# Designing a minibinder against hypoxanthine phosphoribosyltransferase

The target is hypoxanthine phosphoribosyltransferase from Bacillota, an enzyme of purine salvage. Its binding site combines an exposed strand with loops bearing charged and hydrophobic side chains.

Target sequence: MIMQHRGEVLFDRNEIQAMVKKLGAVLTEEYRDKNLMVISLLKGAFVFTADLIREIKLPLVVEFMITSSYVDKSTKSTGFVNILQDVNRDITSFDILIVDDIIDSGYTMKHVYDVLSSRGPRSIKTCTLLDKPIRRQTPFECDYIGTSVDDHFIVGYGLNLGDYYRNEDHIFIYKE

Starting binder, a 64-residue chain with a short strand and three helices: QRGMKIVDADDQRTFNDFSDFFFRKAEKGKATEEQFEILMELYRLYGPEEFYEEFKEEALEAMQ

Co-folded model of the target and the binder:
């Protein structure tokens, strides 16, 4: 079982809260005269999304999507992304903010962005708490990020290892 | 179907990240038995089952 070691704390609860509050303040100003719909990418983003939307001091709608990827023998993504759970309503009157916990390869975010953009929303932007640009496999850039991180294996605050650690209140670097 | 497995996108990301972490440690002669066990459990959960033994052999070889 993968529960023996926590590793080095990268961001504690207070640091995460500060990043989320800063992002929320920025997004509050950005969407002040718009019709905001937050589309959160489950599962990993659920904690960040819950905290973030309470820092966006505007009326907003929350929706969710679930995506999947294909894993081949090499453990790498094939780049193909499927939508397992979609938004089942008209989004053309909304200014969309896609929210995820981290962007690294960019495949998932780019696919979701392209799909939703084709449905003709008023605007569409992206937000993640973390950006791992060293892992990028697409030319995609996220519009709002909490901070960039180095190429560490990080866990907690929605980020998993196997079935576990999503409910930790901090983000840590796994060393074991 | 063709030697691929469907997993949630965040599971694929963490599996690939841990795999890269493991093989970098192994390259430096520093991968542990515990890290190997975690890698193989992740492969059991997320990897294509028909390649499990081949992948296991590759991981063992990398450990020395």
């Amino acid at each position: 079982m993968i529960m023996q070691h926590r590793g080095e704390v990268l961001f504690d609860r207070n640091e995460i809260q500060a990043m989320v509050k800063k992002l929320g303040a920025v997004l509050t100003e950005e969407y002040r005269d718009k019709n905001l719909m937050v589309i959160s990418l489950l599962k990993g983003a659920f904690v960040f999304t819950a905290d973030l939307i309470r820092e966006i001091k505007l009326p907003l709608v929350v929706e969710f999507m679930i995506t999947s990827s294909y894993v081949d023998k090499s453990t790498k993504s094939t780049g193909f992304v499927n939508i397992l759970q979609d938004v089942n309503r008209d989004i053309t009157s909304f200014d969309i903010l896609i929210v995820d916990d981290i962007i690294d390869s960019g495949y998932t975010m780019k696919h979701v962005y392209d799909v939703l953009s084709s449905r003709g929303p008023r605007s569409i932007k992206t937000c993640t708490l973390l950006d791992k640009p060293i892992r990028r496999q697409t030319p995609f850039e996220c519009d709002y990020i909490g901070t960039s991180v180095d190429d560490h294996f990080i866990v907690g605050y929605g980020l998993n290892l196997g079935d576990y650690y999503r409910n930790e209140d901090h983000i840590f670097i796994y060393k074991e | 179907q063709r030697g691929m497995k469907i997993v949630d996108a965040d599971d694929q990301r963490t599996f690939n990240d841990f795999s890269d972490f493991f093989f970098r440690k192994a390259e430096k002669g520093k991968a542990t038995e515990e890290q190997f066990e975690i890698l193989m459990e992740l492969y059991r959960l997320y990897g294509p089952e028909e390649f499990y033994e081949e992948f296991k052999e590759e991981a063992l070889e990398a450990m020395q």

All structures and effects described here come from computational prediction rather than measurement. Each candidate mutates the reference, the best binder so far, and is compared with it.

## The binder's strand and flanking contacts

Q: Binder Val7 pairs backbones with target Ser69 and packs on Val71, while binder Asp8 forms a salt bridge with target Lys43. What does p.Val7Tyr + p.Asp8Trp do?

A: It scores far below the reference, and no reliable bound structure emerges. Two bulky rings may crowd the strand pairing, and the acid facing Lys43 is gone, but the two effects cannot be separated.

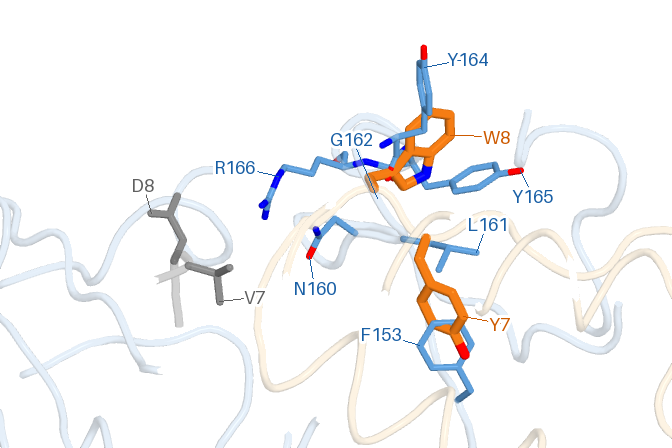
Candidate p.Val7Tyr + p.Asp8Trp is overlaid on the reference pose with target Phe153, Asn160 and Arg166 (old side chains gray, new orange, target blue). Each close-up shows one of several predicted models, with close polar atoms joined by dashes; the text counts only contacts that most of the models share.

Q: Binder Asn16 hydrogen-bonds to target Thr75. How does p.Asn16Asp fare?

A: Predicted binding is essentially unchanged, so the reference stays. The aspartate only grazes target Thr75, Lys76 and Arg135, suggesting that the original bond matters little.

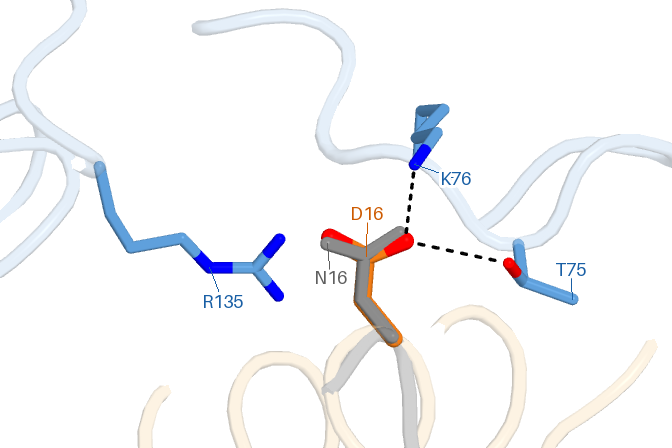
Mutation p.Asn16Asp is shown with target Thr75, Lys76 and Arg135.

Q: Binder Phe51 rests against target Lys73, and binder Glu58 has no lasting target contact. What follows from p.Phe51Tyr + p.Glu58Met?

A: The candidate scores level with the reference and is set aside. Tyrosine keeps the Lys73 contact, its hydroxyl apparently adding little, and methionine finds no steady partner.

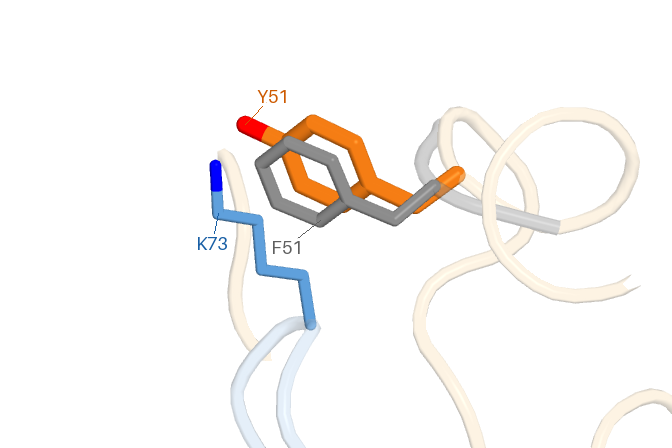
Mutation p.Phe51Tyr is shown with target Lys73.

## The target's Asn160 loop and N-terminus

Q: In the first helix, binder Thr14 packs on target Phe153 and Asn160. In the second, Glu41 makes no consistent target contact. What is the effect of p.Thr14Gln + p.Glu41Gln?

A: The pair is predicted to strengthen binding and becomes the reference. Gln14 keeps both contacts, reaches target Leu161 and hydrogen-bonds to the Gly162 backbone, while Gln41 packs on target Met1. Binder Arg13 also gains a salt bridge with target Asp101. The longer polar side chain at 14 plausibly helps, though both mutations arrive together.

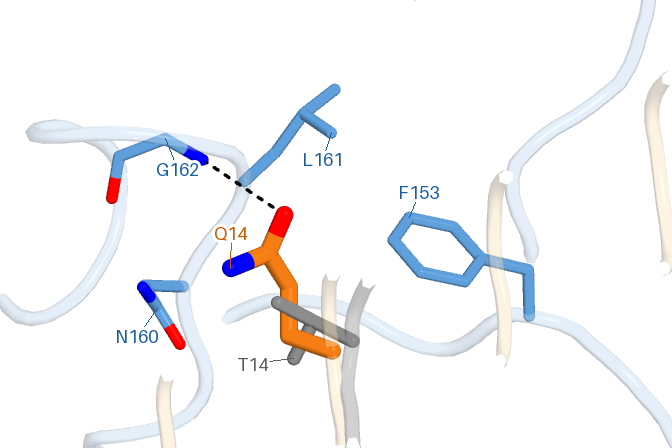
Mutation p.Thr14Gln is shown with target Phe153, Asn160, Leu161 and Gly162.

Q: Binder Gln14 now combines that packing with a bond to the target backbone. What happens with p.Gln14Leu?

A: This is a much poorer predicted binder, without a dependable pose. Leucine offers hydrophobic surface but cannot hydrogen-bond through its side chain, so it probably leaves the loop's backbone groups unsatisfied.

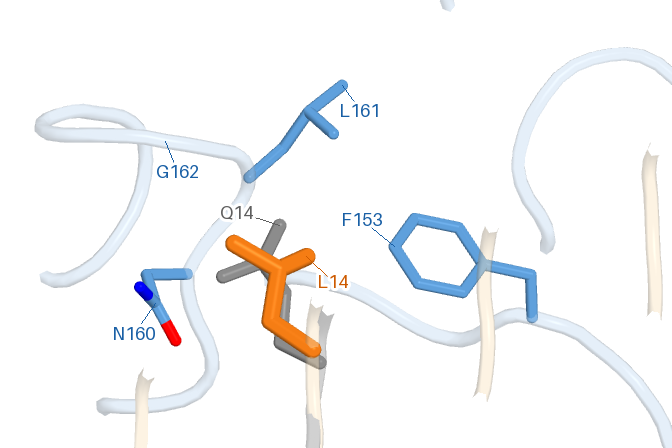
Mutation p.Gln14Leu is shown with target Phe153, Asn160, Leu161 and Gly162.

Q: Binder Gln14 spans target Phe153 to Gly162, whereas binder Arg44 has no stable target partner. How does p.Gln14Asn + p.Arg44Lys compare?

A: It scores below the reference. Asn14 bonds to the backbones of target Asn160 and Gly162 but no longer packs on Phe153 or Leu161, and binder Asp8 and Asp10 lose contacts with target Lys43. The shorter amide probably lacks reach, although Lys44, which makes no steady contact, may contribute.

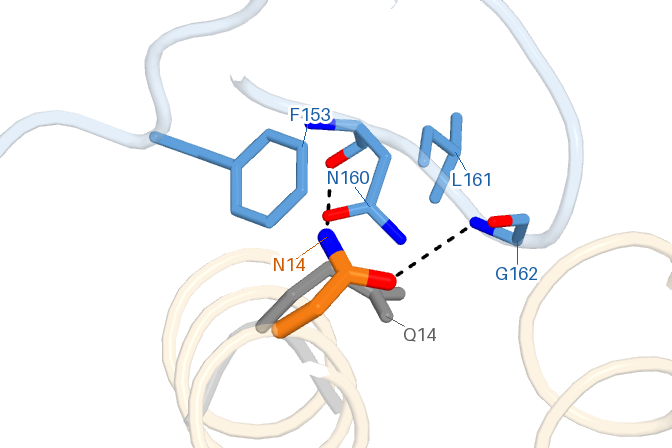
Mutation p.Gln14Asn is shown with target Phe153, Asn160, Leu161 and Gly162.

Q: Binder Gln41 lies against target Met1. What does p.Gln41Phe change?

A: Its computed effect is neutral, and Gln41 stays. Phenylalanine makes no lasting target contact, so touching Met1 seems dispensable. That points to Gln14 as the likelier source of the earlier gain.

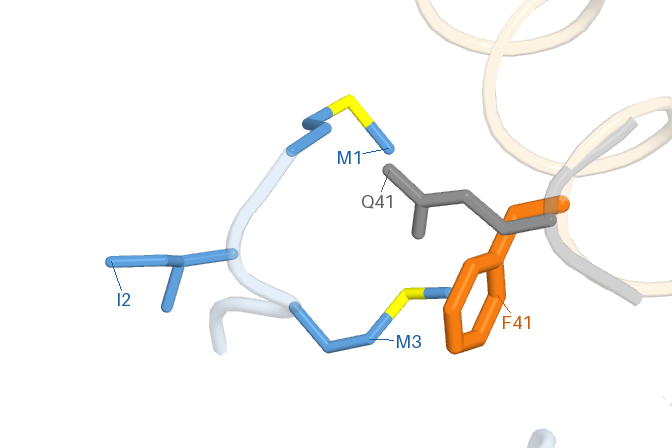
Mutation p.Gln41Phe is shown with target Met1, Ile2 and Met3.

## The strand pairing and surrounding helices

Q: Binder Val7 sits in the paired strand. Binder Asp10 bonds to the backbones of target Lys43 and Gly44 and forms a salt bridge with Arg166. What about p.Val7Phe + p.Asp10Glu?

A: The pair is computed to be strongly unfavorable, leaving no trustworthy pose. Glutamate keeps the charge but may overshoot the backbone partners. An aromatic at 7 again accompanies a large drop, though neither mutation is tested alone.

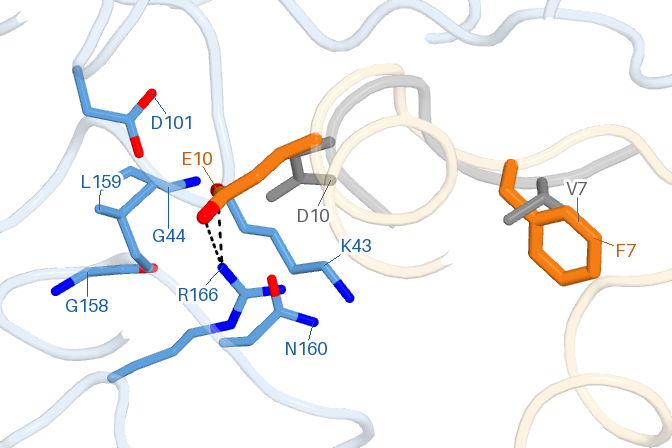
Candidate p.Val7Phe + p.Asp10Glu is shown with target Lys43, Gly44 and Arg166.

Q: Binder Gln12, in the first helix, packs on target Ser69, Val71 and Ser77 and bonds to the Thr75 backbone. What does p.Gln12Pro do?

A: It is predicted to impair binding severely, and the placement becomes uncertain. Proline lacks both glutamine's reach and a backbone NH, so it likely loses these contacts and distorts the helix.

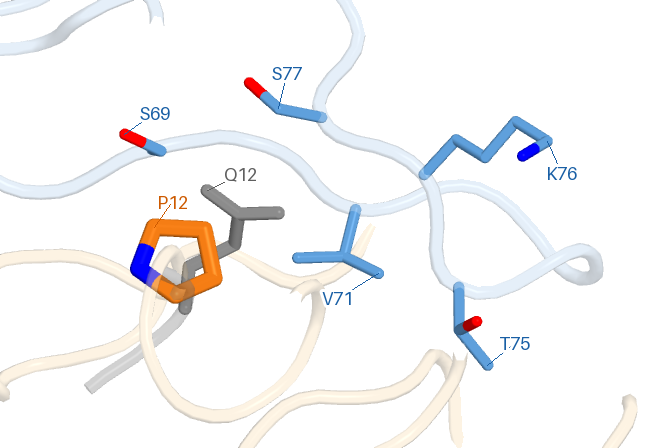
Mutation p.Gln12Pro is shown with target Ser69, Val71, Thr75 and Ser77.

Q: Binder Gln35 brushes target Tyr174, and in the current reference binder Glu58 forms a salt bridge with target Lys73. How does p.Gln35Arg + p.Glu58Lys fare?

A: It scores about the same and is not kept. Arg35 bonds to the backbone of target Lys175, while Lys58 loses the bridge. The changes may cancel, or both may be minor.

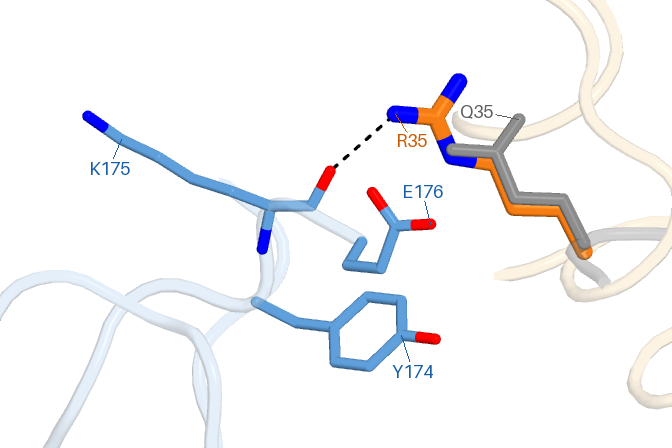
Mutation p.Gln35Arg is shown with target Tyr174, Lys175 and Glu176.

Q: On the binder's strand, Ile6 packs against target Tyr70. What is the effect of p.Ile6Glu?

A: This mutation is predicted to improve binding and joins the reference. Glu6 still packs on Tyr70, also touches target Ser68, and hydrogen-bonds to Ser68 and Asn82. Binder Val7 loses its packing on target Val71 in this model. Glutamate likely suits this partly polar surface because its carbon chain covers the ring while its carboxylate accepts bonds.

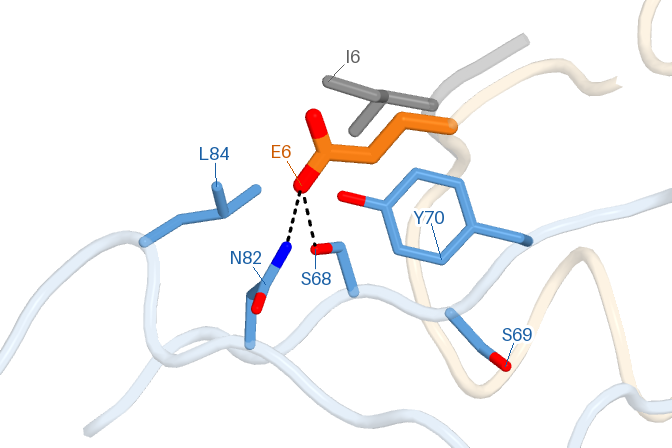
Mutation p.Ile6Glu is shown with target Ser68, Tyr70 and Asn82.

Q: Binder Asn16 now only skims target Thr75, Lys76 and Arg135. What does p.Asn16Asp do in this setting?

A: Again predicted binding hardly moves, and Asn16 stays. Aspartate merely brushes those residues and target Ser77. Nearby positive charges seem to offer little unless a salt bridge forms.

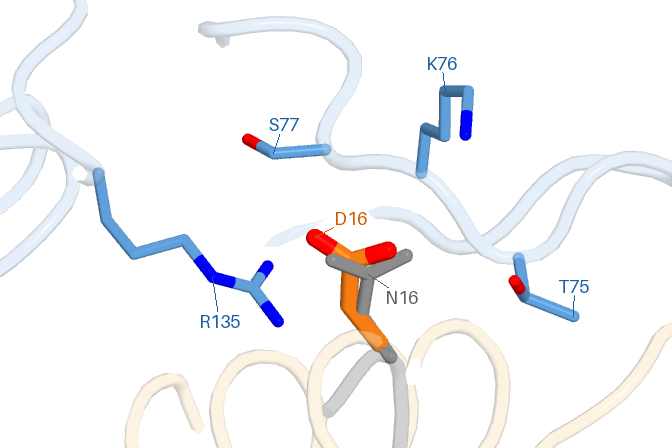
Mutation p.Asn16Asp is shown with target Thr75, Lys76, Ser77 and Arg135.

Q: Binder Glu54, in the third helix, packs on target Lys73 and forms a salt bridge with it. What follows from p.Glu54His?

A: The candidate scores on a par with the reference, which stands. Histidine loses the contact, and binder Ser19, Tyr43 and Tyr46 each shed one too. This outlying bridge probably contributes little.

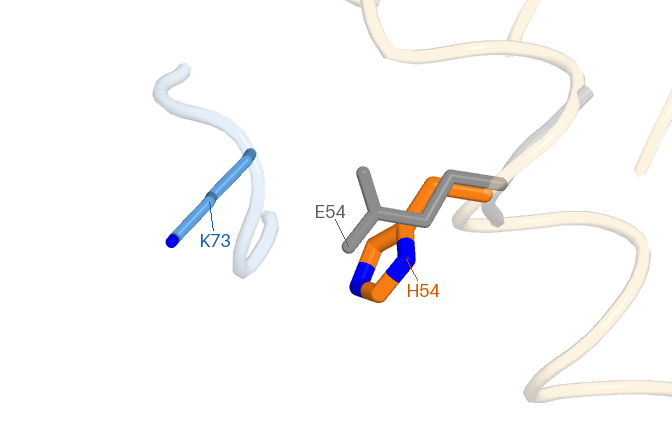
Mutation p.Glu54His is shown with target Lys73.

## Along the binder's first helix

Q: Binder Gln14 packs on target Phe153, Asn160 and Leu161 and bonds to Gly162, while binder Phe21 packs on target Tyr174 and Glu176. How does p.Gln14Thr + p.Phe21Met compare?

A: It is predicted to weaken binding. Thr14 bonds to the Asn160 backbone but misses Leu161 and Gly162, and Met21 keeps only Tyr174. The result fits a need for length at 14, although methionine may share responsibility.

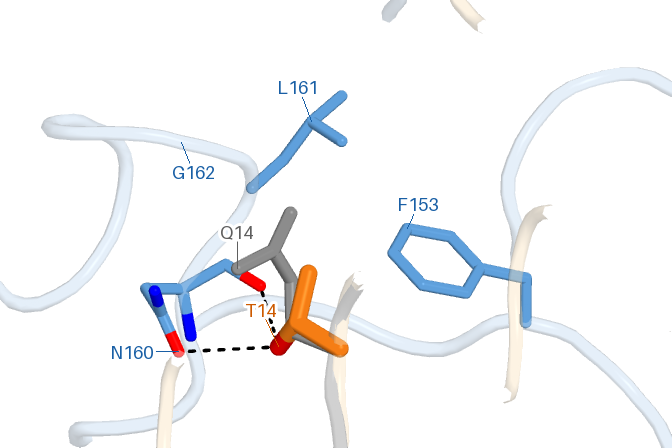
Mutation p.Gln14Thr is shown with target Phe153, Asn160, Leu161 and Gly162.

Q: Binder Arg24 sits close to target Arg135, another positive charge. What does p.Arg24Ser do?

A: The computed effect is negligible, so Arg24 remains. Serine makes no steady target contact. Any repulsion was probably weak, perhaps screened by solvent.

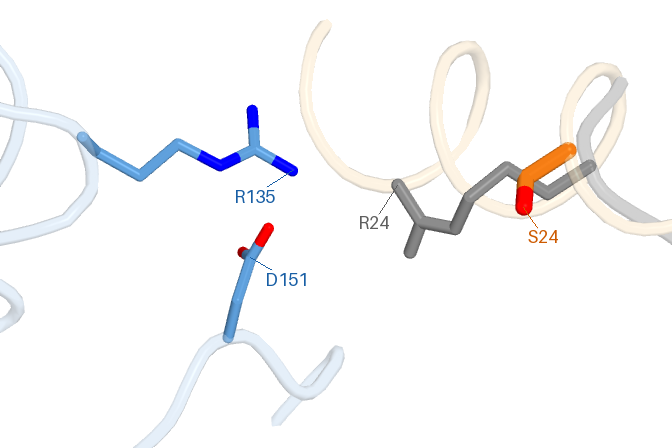
Mutation p.Arg24Ser is shown with target Arg135 and Asp151.

Q: Binder Phe21 leans on target Tyr174 and Glu176. What happens with p.Phe21Leu?

A: The candidate is a better predicted binder and becomes the reference. Leu21 keeps both contacts. Binder Ile38 gains packing on target Leu161 and Gln41 bonds to the Met1 backbone, while binder Gln14 no longer packs on Leu161, nor Ser19 on target Thr75. A compact, branched side chain may let the helices settle more closely, but the contacts alone do not establish why.

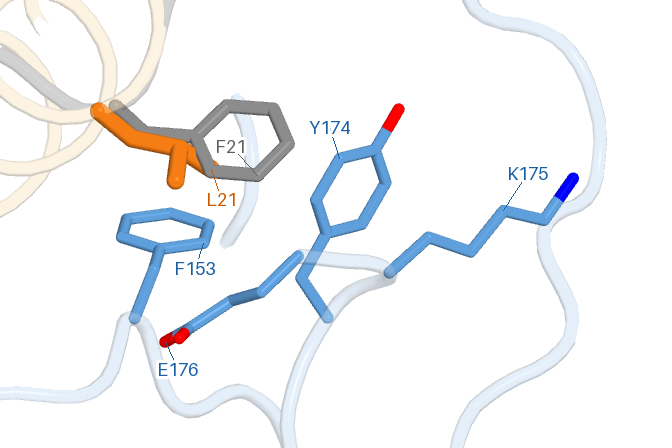
Mutation p.Phe21Leu is shown with target Phe153, Tyr174 and Glu176.

## What the target wants from a binder

The best design carries p.Ile6Glu + p.Thr14Gln + p.Phe21Leu + p.Glu41Gln. It scores far above the start and has a confidently predicted interface.

Final sequence: QRGMKEVDADDQRQFNDFSDLFFRKAEKGKATEEQFEILMQLYRLYGPEEFYEEFKEEALEAMQ

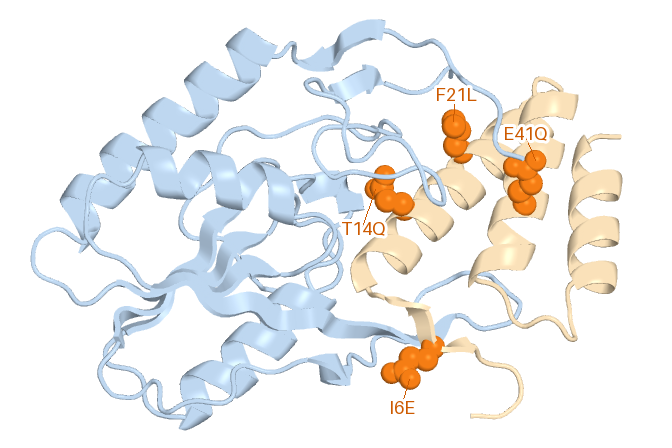
The final complex shows the target in pale blue, the binder in pale orange and the mutated side chains as orange spheres.

The predictions favor a binder strand paired with target Ser69 and Val71, carrying glutamate at 6 to meet target Ser68, Tyr70 and Asn82. They favor a long polar side chain at binder position 14: in the final model, Gln14 packs on target Phe153 and Asn160 and bonds to the Ile154 and Asn160 backbones. At 21, leucine is preferred to phenylalanine against target Tyr174 and Glu176.

The favored design also retains binder Val7, Gln12 and the acids Asp8, Asp10 and Asp11, which engage target Lys43 and Arg166. Binder Arg13 pairs with target Asp101, and Asp17 with target Lys132 and Arg135, though neither position is mutated here.

The predictions argue against proline at 12 and leucine at 14. With less certainty, because these come in pairs, they disfavor shorter polar residues at 14, aromatics at 7 or 8, and glutamate at 10. The changes tried at binder positions 16, 24, 35, 51, 54 and 58, and phenylalanine at 41, leave predicted binding about where it was.